# Swapping side chains on a minibinder for a Flavonifractor regulator

The target is a helix-turn-helix transcriptional regulator from Flavonifractor, or possibly one domain of it.

Target sequence: MTVAQKMKLLIEQKGITYTFISEKTGIPVDALSKSFLGKRRLPADEMISICREVGIDLSDLAADRVGTAPPP

The binder is a 91-residue minibinder that reaches the target with three helices.

Starting sequence: SEEDEEDDEDEEEGDEALTQRILAAVATPSRRRERRAERHFRKYLRRKVRESGMPARMRRRARELMRAFRELMAPARRRHRRRRAAALLLQ

Predicted starting complex, target first:
């Protein structure tokens, strides 16, 4: 799953609307929608802003934990 | 053109590459990765400020974003977020 797809899933699981995110972050709803549909790259600063406002841990986006590569 | 040292630290990363660097620093704990991710994120924000045409307003927003970045990235801050000492040691 892409980072944007993971964020979309977590936002939906939290029951948070794109309108709420837009109001808190200043990102237009249209831009949020396009990013989560994969039609627009999600800028890193928007990722940070959204995660801060909705309470998403970056570790949840970075795969499971520190398991980007299997331990030896 | 820049054969003196590496100027990939001056090189602006695209949005996706920066995102991957940030998440790699979270997934694979490394002080060096975290410092590089912070430096690249700061450089990215400084460029956004220059491109905005309203640098004073965007500079304030960039400072808020740097704070958010540090809170989301710092291992000590993640441990502090668990609040194990007094108020919320329920994790």

The site on the target is mostly helical. It combines nonpolar residues, including V3, A44, M47, I48, L58, L61 and A62, with charged ones such as D45, R52, D57 and D60. Loops contribute R41 to P43, I56 and D57.

Both the structures and the binding outcomes described here are computed, and none has been checked by experiment. Each trial applies one or more swaps to the baseline, the best design so far, and is judged against it.

## Trial 1: L18R + E64D

L18R + E64D is predicted to be binding-neutral. On binder helix 1, arginine at 18 rests against target A44 as the leucine does, plausibly through the hydrocarbon part of its side chain. On helix 3, E64 only grazes target R52, whereas D64 forms a salt bridge with it.

Elsewhere, binder L45 loses its packing against target D45, and binder R61 loses its hydrogen bond to the backbone of target T25. A new salt bridge need not improve the interface as a whole. The starting design remains the baseline.

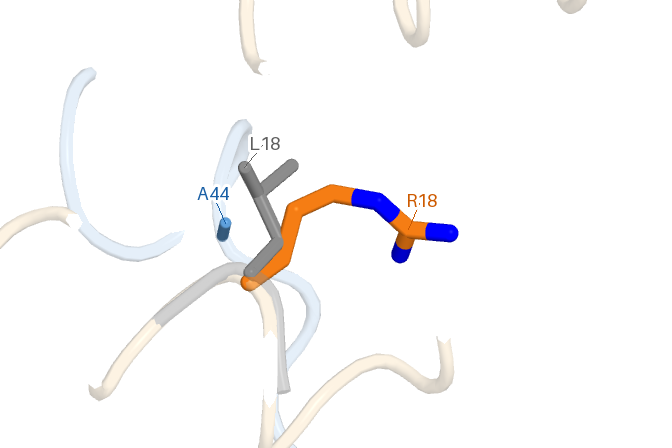
L18R beside target A44, with the old side chain in gray, the new one in orange and the target in blue. Throughout, dashed lines are the polar contacts of just the one model drawn; the text counts only contacts that most of the models share.

## Trial 2: L65A

Predicted binding with L65A holds. The leucine on binder helix 3 lies against target S49, while the smaller alanine only brushes target I48 and S49. Binder R79 gains a salt bridge with target D57, and binder I22 slips off target M47. Bulk at 65 seems dispensable, but removing it brings no advantage, so L65 stays.

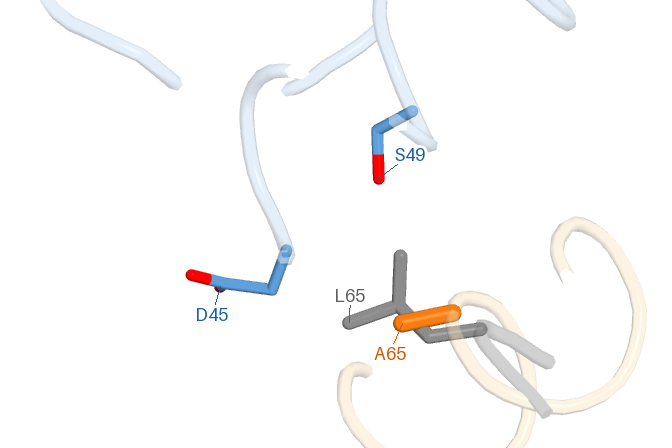
L65A with target D45 and S49.

## Trial 3: T19I

When T19I is applied, contact with the target is expected to strengthen. Threonine on binder helix 1 touches target V3 and M47. Isoleucine keeps both and also reaches target L42 and A44. The two side chains branch alike, but isoleucine is longer and has no hydroxyl, which probably suits this nonpolar patch better.

Nearby, binder D15 now meets target R41 and hydrogen-bonds to the backbone of target A44, although it also comes close to the negative charge of target D45. Binder L45 loses its packing on that aspartate. T19I enters the baseline.

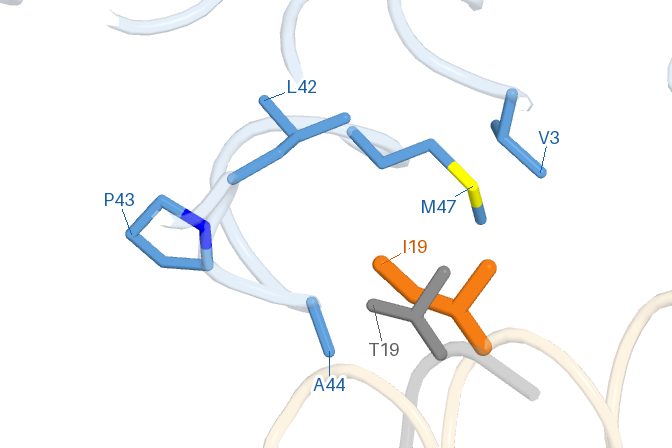
T19I among target V3, L42, P43, A44 and M47.

## Trial 4: R33L + H40R

As a result of R33L + H40R, predicted affinity toward the target is gained. Both positions lie on binder helix 2, and neither has a lasting contact with the target before or after. The only contact change is that binder I22 leaves target M47, so the contacts do not explain the gain. An effect on the binder's own helices is possible. Both swaps are carried forward, and neither can be credited alone.

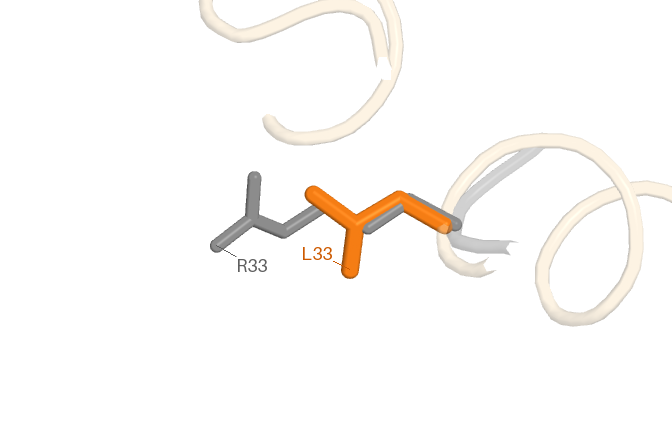
R33L, with no target residue near enough to be drawn.

## Trial 5: F41W

F41W is binding-neutral in the model. Phenylalanine on binder helix 2 sits against target D45 and I48, and the larger tryptophan extends to target A44 as well. Binder Y44 adds a hydrogen bond to the backbone of target D45.

On helix 3, however, binder R61, L65 and F69 lose their contacts with target T25, S49 and I48, respectively. A bigger aromatic ring appears to fit, with local gains perhaps offset farther away. The baseline keeps F41.

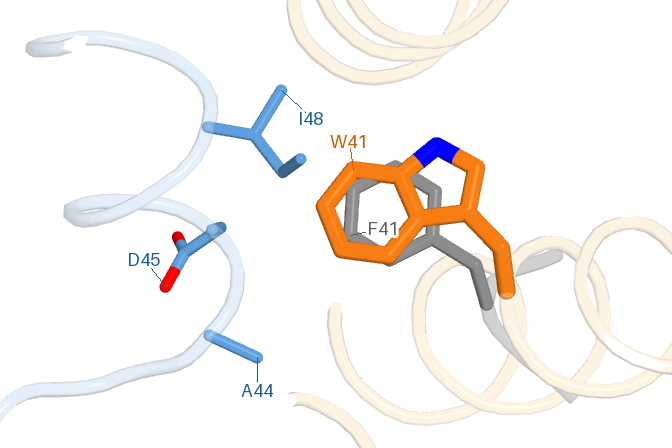
F41W with target A44, D45 and I48.

## Trial 6: Y44F

Modelled binding with Y44F worsens. Tyrosine on binder helix 2 packs against target A44 and D45, and it hydrogen-bonds to D45 and to the backbone of A44. Phenylalanine preserves the packing but loses those bonds, and the return of binder I22 to target M47 does not compensate. Because the two residues differ only by a hydroxyl, this trial points to that polar group as valuable. Y44 stays.

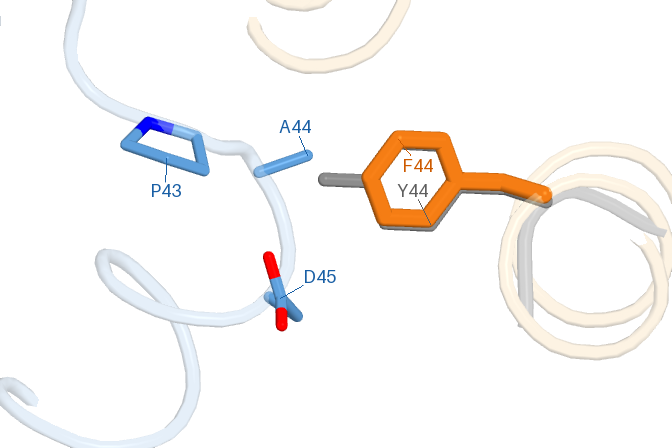
Y44F beside target P43, A44 and D45.

## Trial 7: L72H

When L72H is applied, contact with the target is predicted to weaken. Leucine on binder helix 3 nestles among target I48, C51, R52 and L58. Histidine touches the same residues and adds a hydrogen bond to the backbone of I48. Meanwhile, binder F69 comes off target I48, and binder I22 regains target M47.

A likely cost is placing a polar ring in largely nonpolar surroundings, where the new bond may not repay the loss of water around it. The swap is dropped.

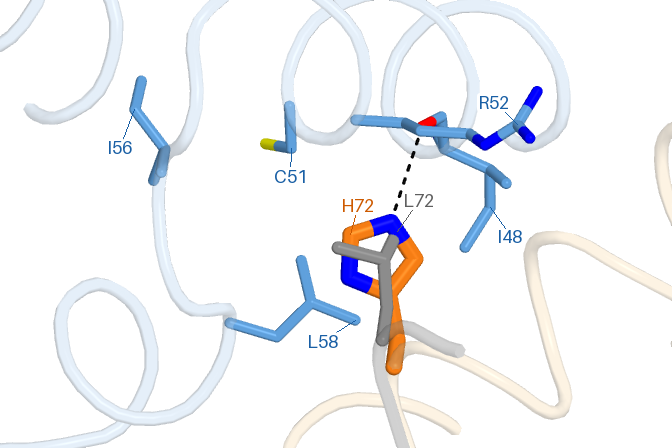
L72H among target I48, C51, R52, I56 and L58.

## Trial 8: F41R + Y44R

As a result of F41R + Y44R, a great deal of predicted affinity is lost. In the baseline, these two binder rings cover target A44, D45 and I48, with the tyrosine supplying hydrogen bonds. The variant cannot be placed reliably on the target, so its contacts are unknown.

Arginines might look attractive near the acidic target D45, but flexible charged chains are probably poor substitutes for the rings. Neither swap is kept.

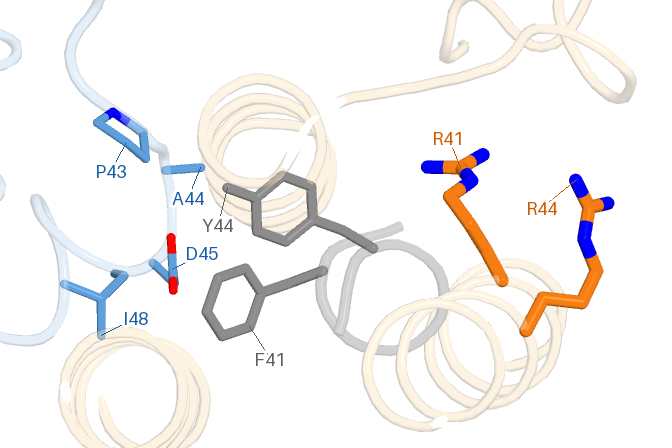
F41R + Y44R laid onto the earlier design's pose, with target P43, A44, D45 and I48.

## Trial 9: R79A

R79A is computed to be binding-neutral. In this baseline, the arginine on binder helix 3 only skims target S59, and alanine makes no stable contact. Trimming a side chain that is hardly engaged appears to cost little. R79 is retained.

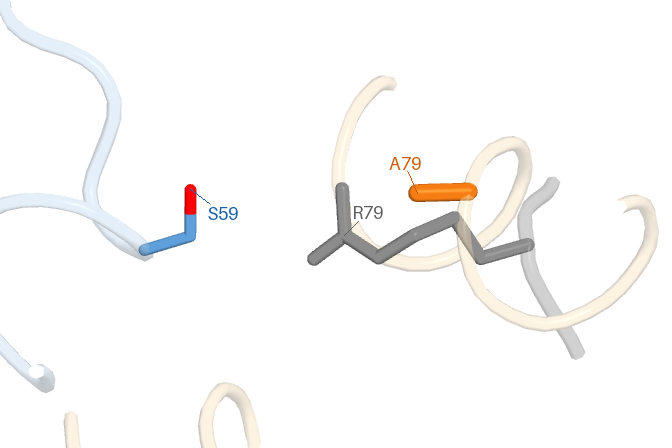
R79A near target S59.

## Trial 10: F69W

Binding with F69W is expected to hold. Either ring at this position on binder helix 3 leans on target I48. Binder I22 gains packing with target M47, binder E71 with target R52, and binder Y44 hydrogen-bonds to the backbone of target D45. These additions bring no clear benefit, so the baseline keeps F69.

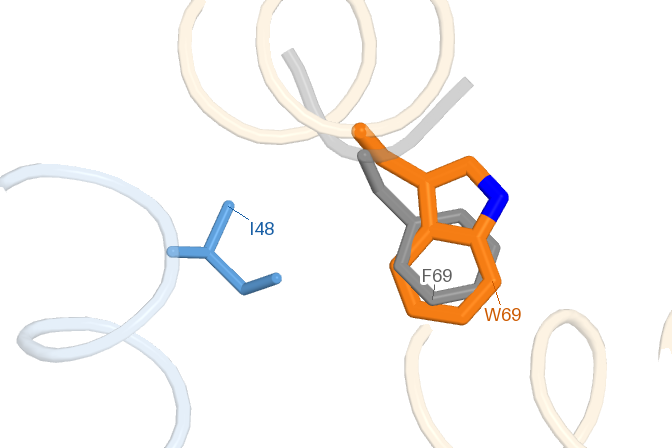
F69W beside target I48.

## Trial 11: P75A

When P75A is applied, the modelled hold on the target strengthens. Proline on binder helix 3 has no steady partner, and alanine makes only glancing contact with target D57. The larger change comes a turn along the helix, where binder R79 now lies against target D57 and forms a salt bridge with target D60.

Proline lacks the backbone hydrogen that helical bonding needs, so replacing it may let the helix settle and present R79 to these acidic residues. The earlier R79A result, obtained with the proline present, may therefore no longer apply. P75A joins the baseline.

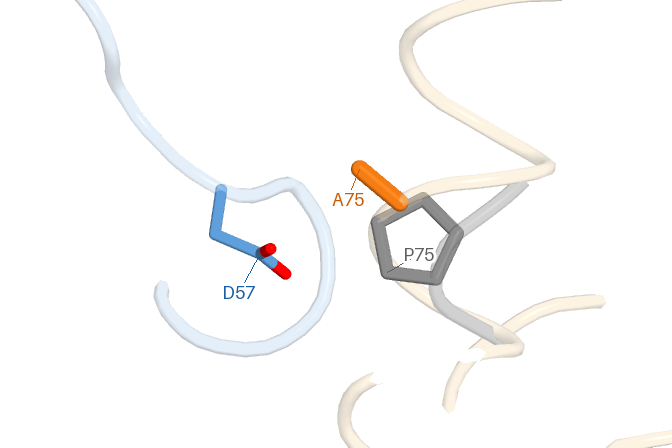
P75A near target D57.

## Trial 12: K48R + L72Y

As a result of K48R + L72Y, computed affinity falls sharply. On binder helix 2, arginine at 48 preserves the lysine's salt bridge with target D45. Tyrosine at binder position 72 keeps target L58 but gives up target I48, C51 and R52, instead touching D57 and hydrogen-bonding to the backbone of I56.

Binder R79 also loses target D57 and D60, while binder L65 picks up target I48. The contacts suggest that tyrosine fits poorly in the leucine's space, though the pair does not isolate it. Both swaps are discarded.

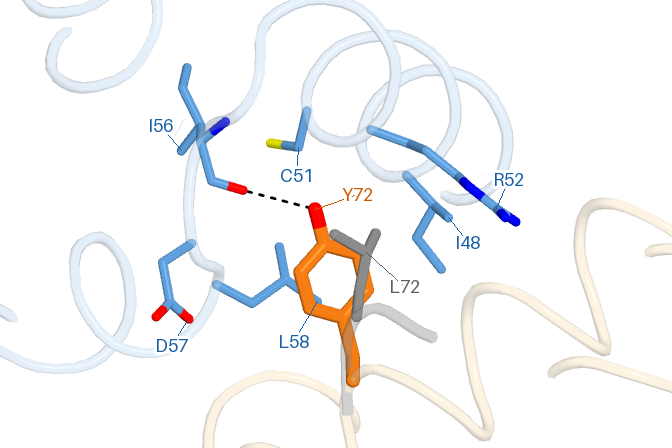
L72Y with target I48, C51, R52, I56, D57 and L58.

## Trial 13: L45A + F69H

L45A + F69H is a predicted loss for binding. L45 on binder helix 2 has only marginal contact with target D45, and alanine has none that persists. Histidine at binder position 69 scarcely reaches target I48, which phenylalanine packs against. Binder L65 loses target S49, while binder F41 gains target A44.

Poorer cover of target I48 is a plausible cause, but L45 could also matter for the binder's own fold. The baseline is unchanged.

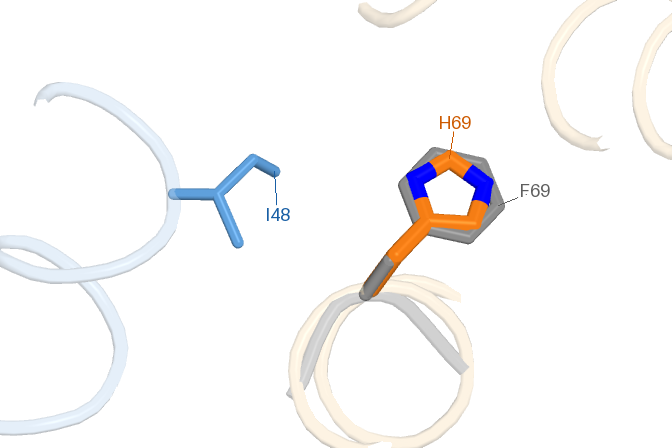
F69H beside target I48.

## Trial 14: F41M + L72P

Predicted binding with F41M + L72P worsens greatly. Methionine at binder position 41 retains target D45 but loses I48. Proline at binder position 72 retains only target L58, letting go of I48, C51 and R52. Binder L65 gains contact with target I48, but binder R79 parts from target D57 and D60.

Both swaps remove packing, and proline may also distort helix 3, so the damage cannot be assigned to just one. Neither is carried forward.

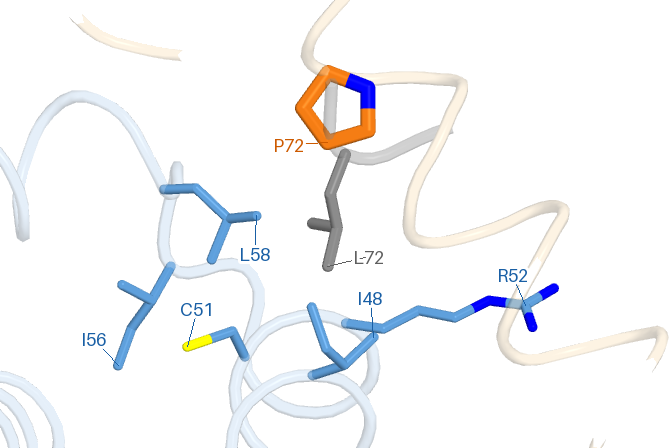
L72P among target I48, C51, R52, I56 and L58.

## Trial 15: F41K

When F41K is applied, contact with the target is expected to weaken drastically. The binder's phenylalanine lies across target D45 and I48, whereas the lysine variant yields no trustworthy bound arrangement. Here a single swap is enough for a large loss. Since tryptophan is tolerated, position 41 seems to need a broad nonpolar surface that a positive charge cannot replace, even beside an aspartate. F41 stays.

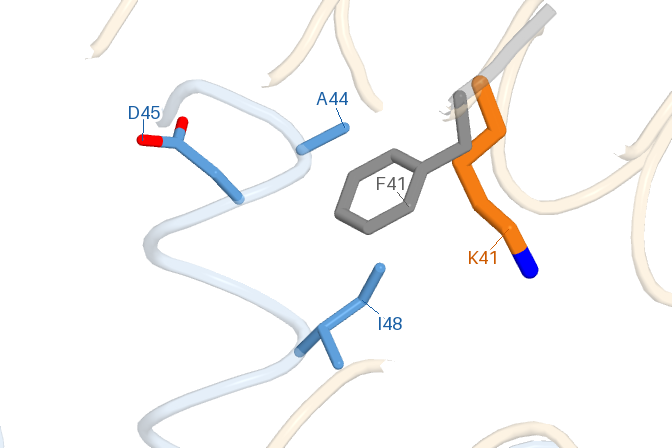
F41K with target A44, D45 and I48.

## Trial 16: A27Y

As a result of A27Y, predicted affinity is neither gained nor lost. Alanine on binder helix 1 just reaches target A62, and tyrosine packs against it more fully. This may be a peripheral spot where added bulk is worth little. The baseline keeps A27.

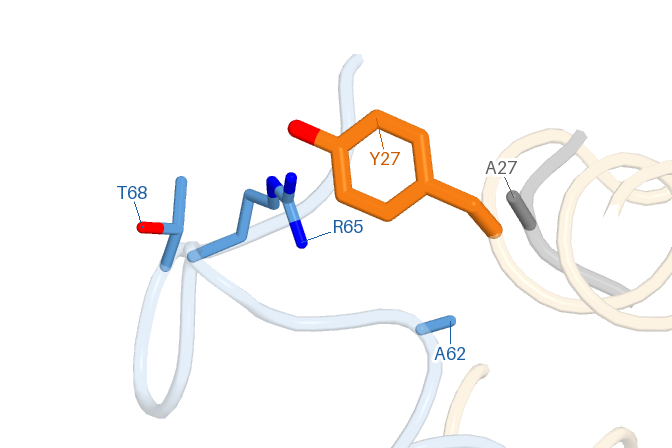
A27Y near target A62, R65 and T68.

## Trial 17: D15S

D15S is expected to be binding-neutral. Aspartate on binder helix 1 touches target R41 and P43 and hydrogen-bonds to the backbone of target A44, but sits near the like charge of target D45. Serine removes that pairing, keeps P43 and the bond to A44, and adds a bond to the backbone of target L42, while losing R41.

Binder F41 gains packing with target A44, and binder Y44 loses its bond to that residue's backbone. The exchanges seem to balance, and D15 remains.

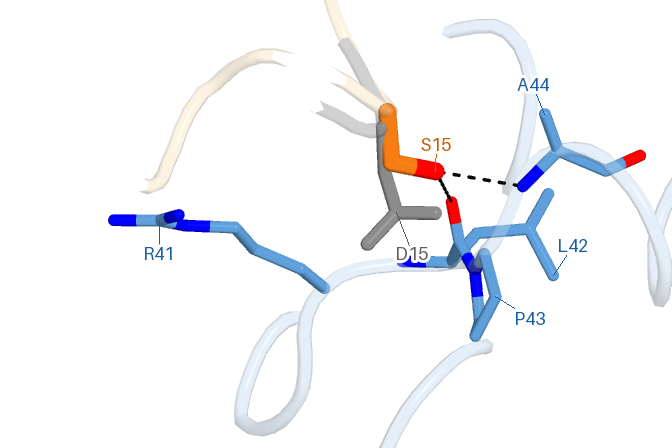
D15S beside target R41, L42, P43 and A44.

## Trial 18: I22M + A75R

Computed binding with I22M + A75R holds. On binder helix 1, methionine at 22 trades the isoleucine's contact with target M47 for one with I48. On helix 3, arginine at 75 only grazes target G55 and D57, much as alanine grazes D57, and forms no salt bridge despite the opposite charge. Neither swap is adopted.

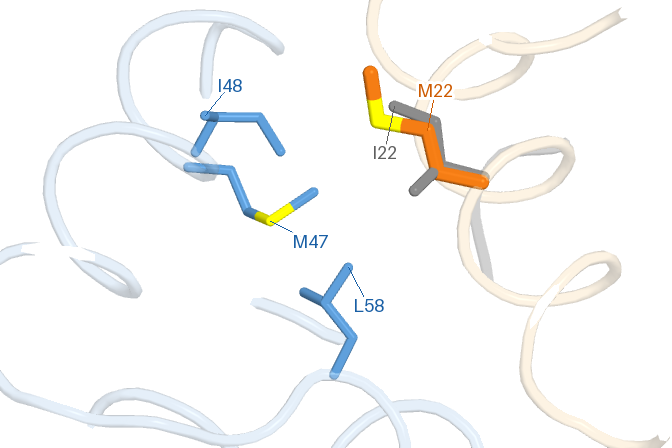
I22M with target M47, I48 and L58.

## The final design

The best design carries T19I + R33L + H40R + P75A. It is predicted to bind far better than the starting design, and its interface is modelled with confidence.

Final sequence: SEEDEEDDEDEEEGDEALIQRILAAVATPSRRLERRAERRFRKYLRRKVRESGMPARMRRRARELMRAFRELMAAARRRHRRRRAAALLLQ

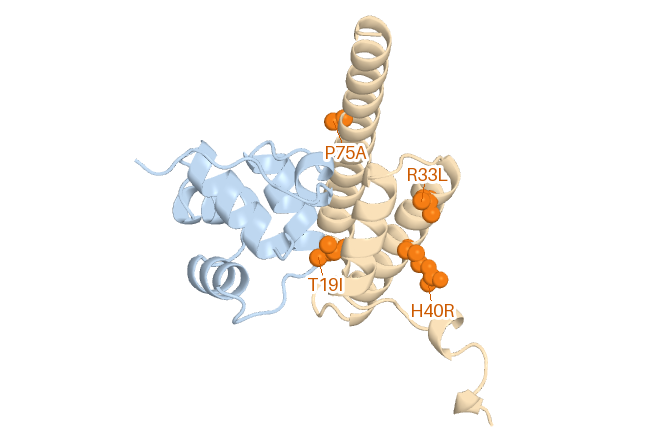
The whole final complex, with the target in pale blue, the binder in pale orange and the side chains that differ from the start as orange spheres.

## What this target wants from a binder

The predictions favor nonpolar cover for the target's hydrophobic surface. On binder helix 1, isoleucine is preferred to threonine at 19, against target V3, L42, A44 and M47, with binder L18, I22, L23 and V26 packing alongside. On helix 2, they favor an aromatic ring at 41 over target D45 and I48, and tyrosine at 44 for its hydrogen bonds to target A44 and D45. On helix 3, they favor leucine at 72 among target I48, C51, R52 and L58, accept phenylalanine or tryptophan at 69, and prefer alanine to proline at 75.

Around this core, binder K48, E71 and R79 pair with target D45, R52 and D60, respectively, though the worth of each salt bridge is not isolated. R33L + H40R is favored as a pair without touching the target. Binder positions 15, 18, 22, 27, 64 and 65 tolerate the swaps tried, with no clear benefit.

The predictions argue against a positive charge at binder position 41, removing the hydroxyl at 44, and histidine at 72. Tyrosine or proline at 72 and histidine at 69 also look unfavorable, although each is seen only in a pair. An extra hydrogen bond or a nearby opposite charge appears to be a poor trade for well-fitted nonpolar packing.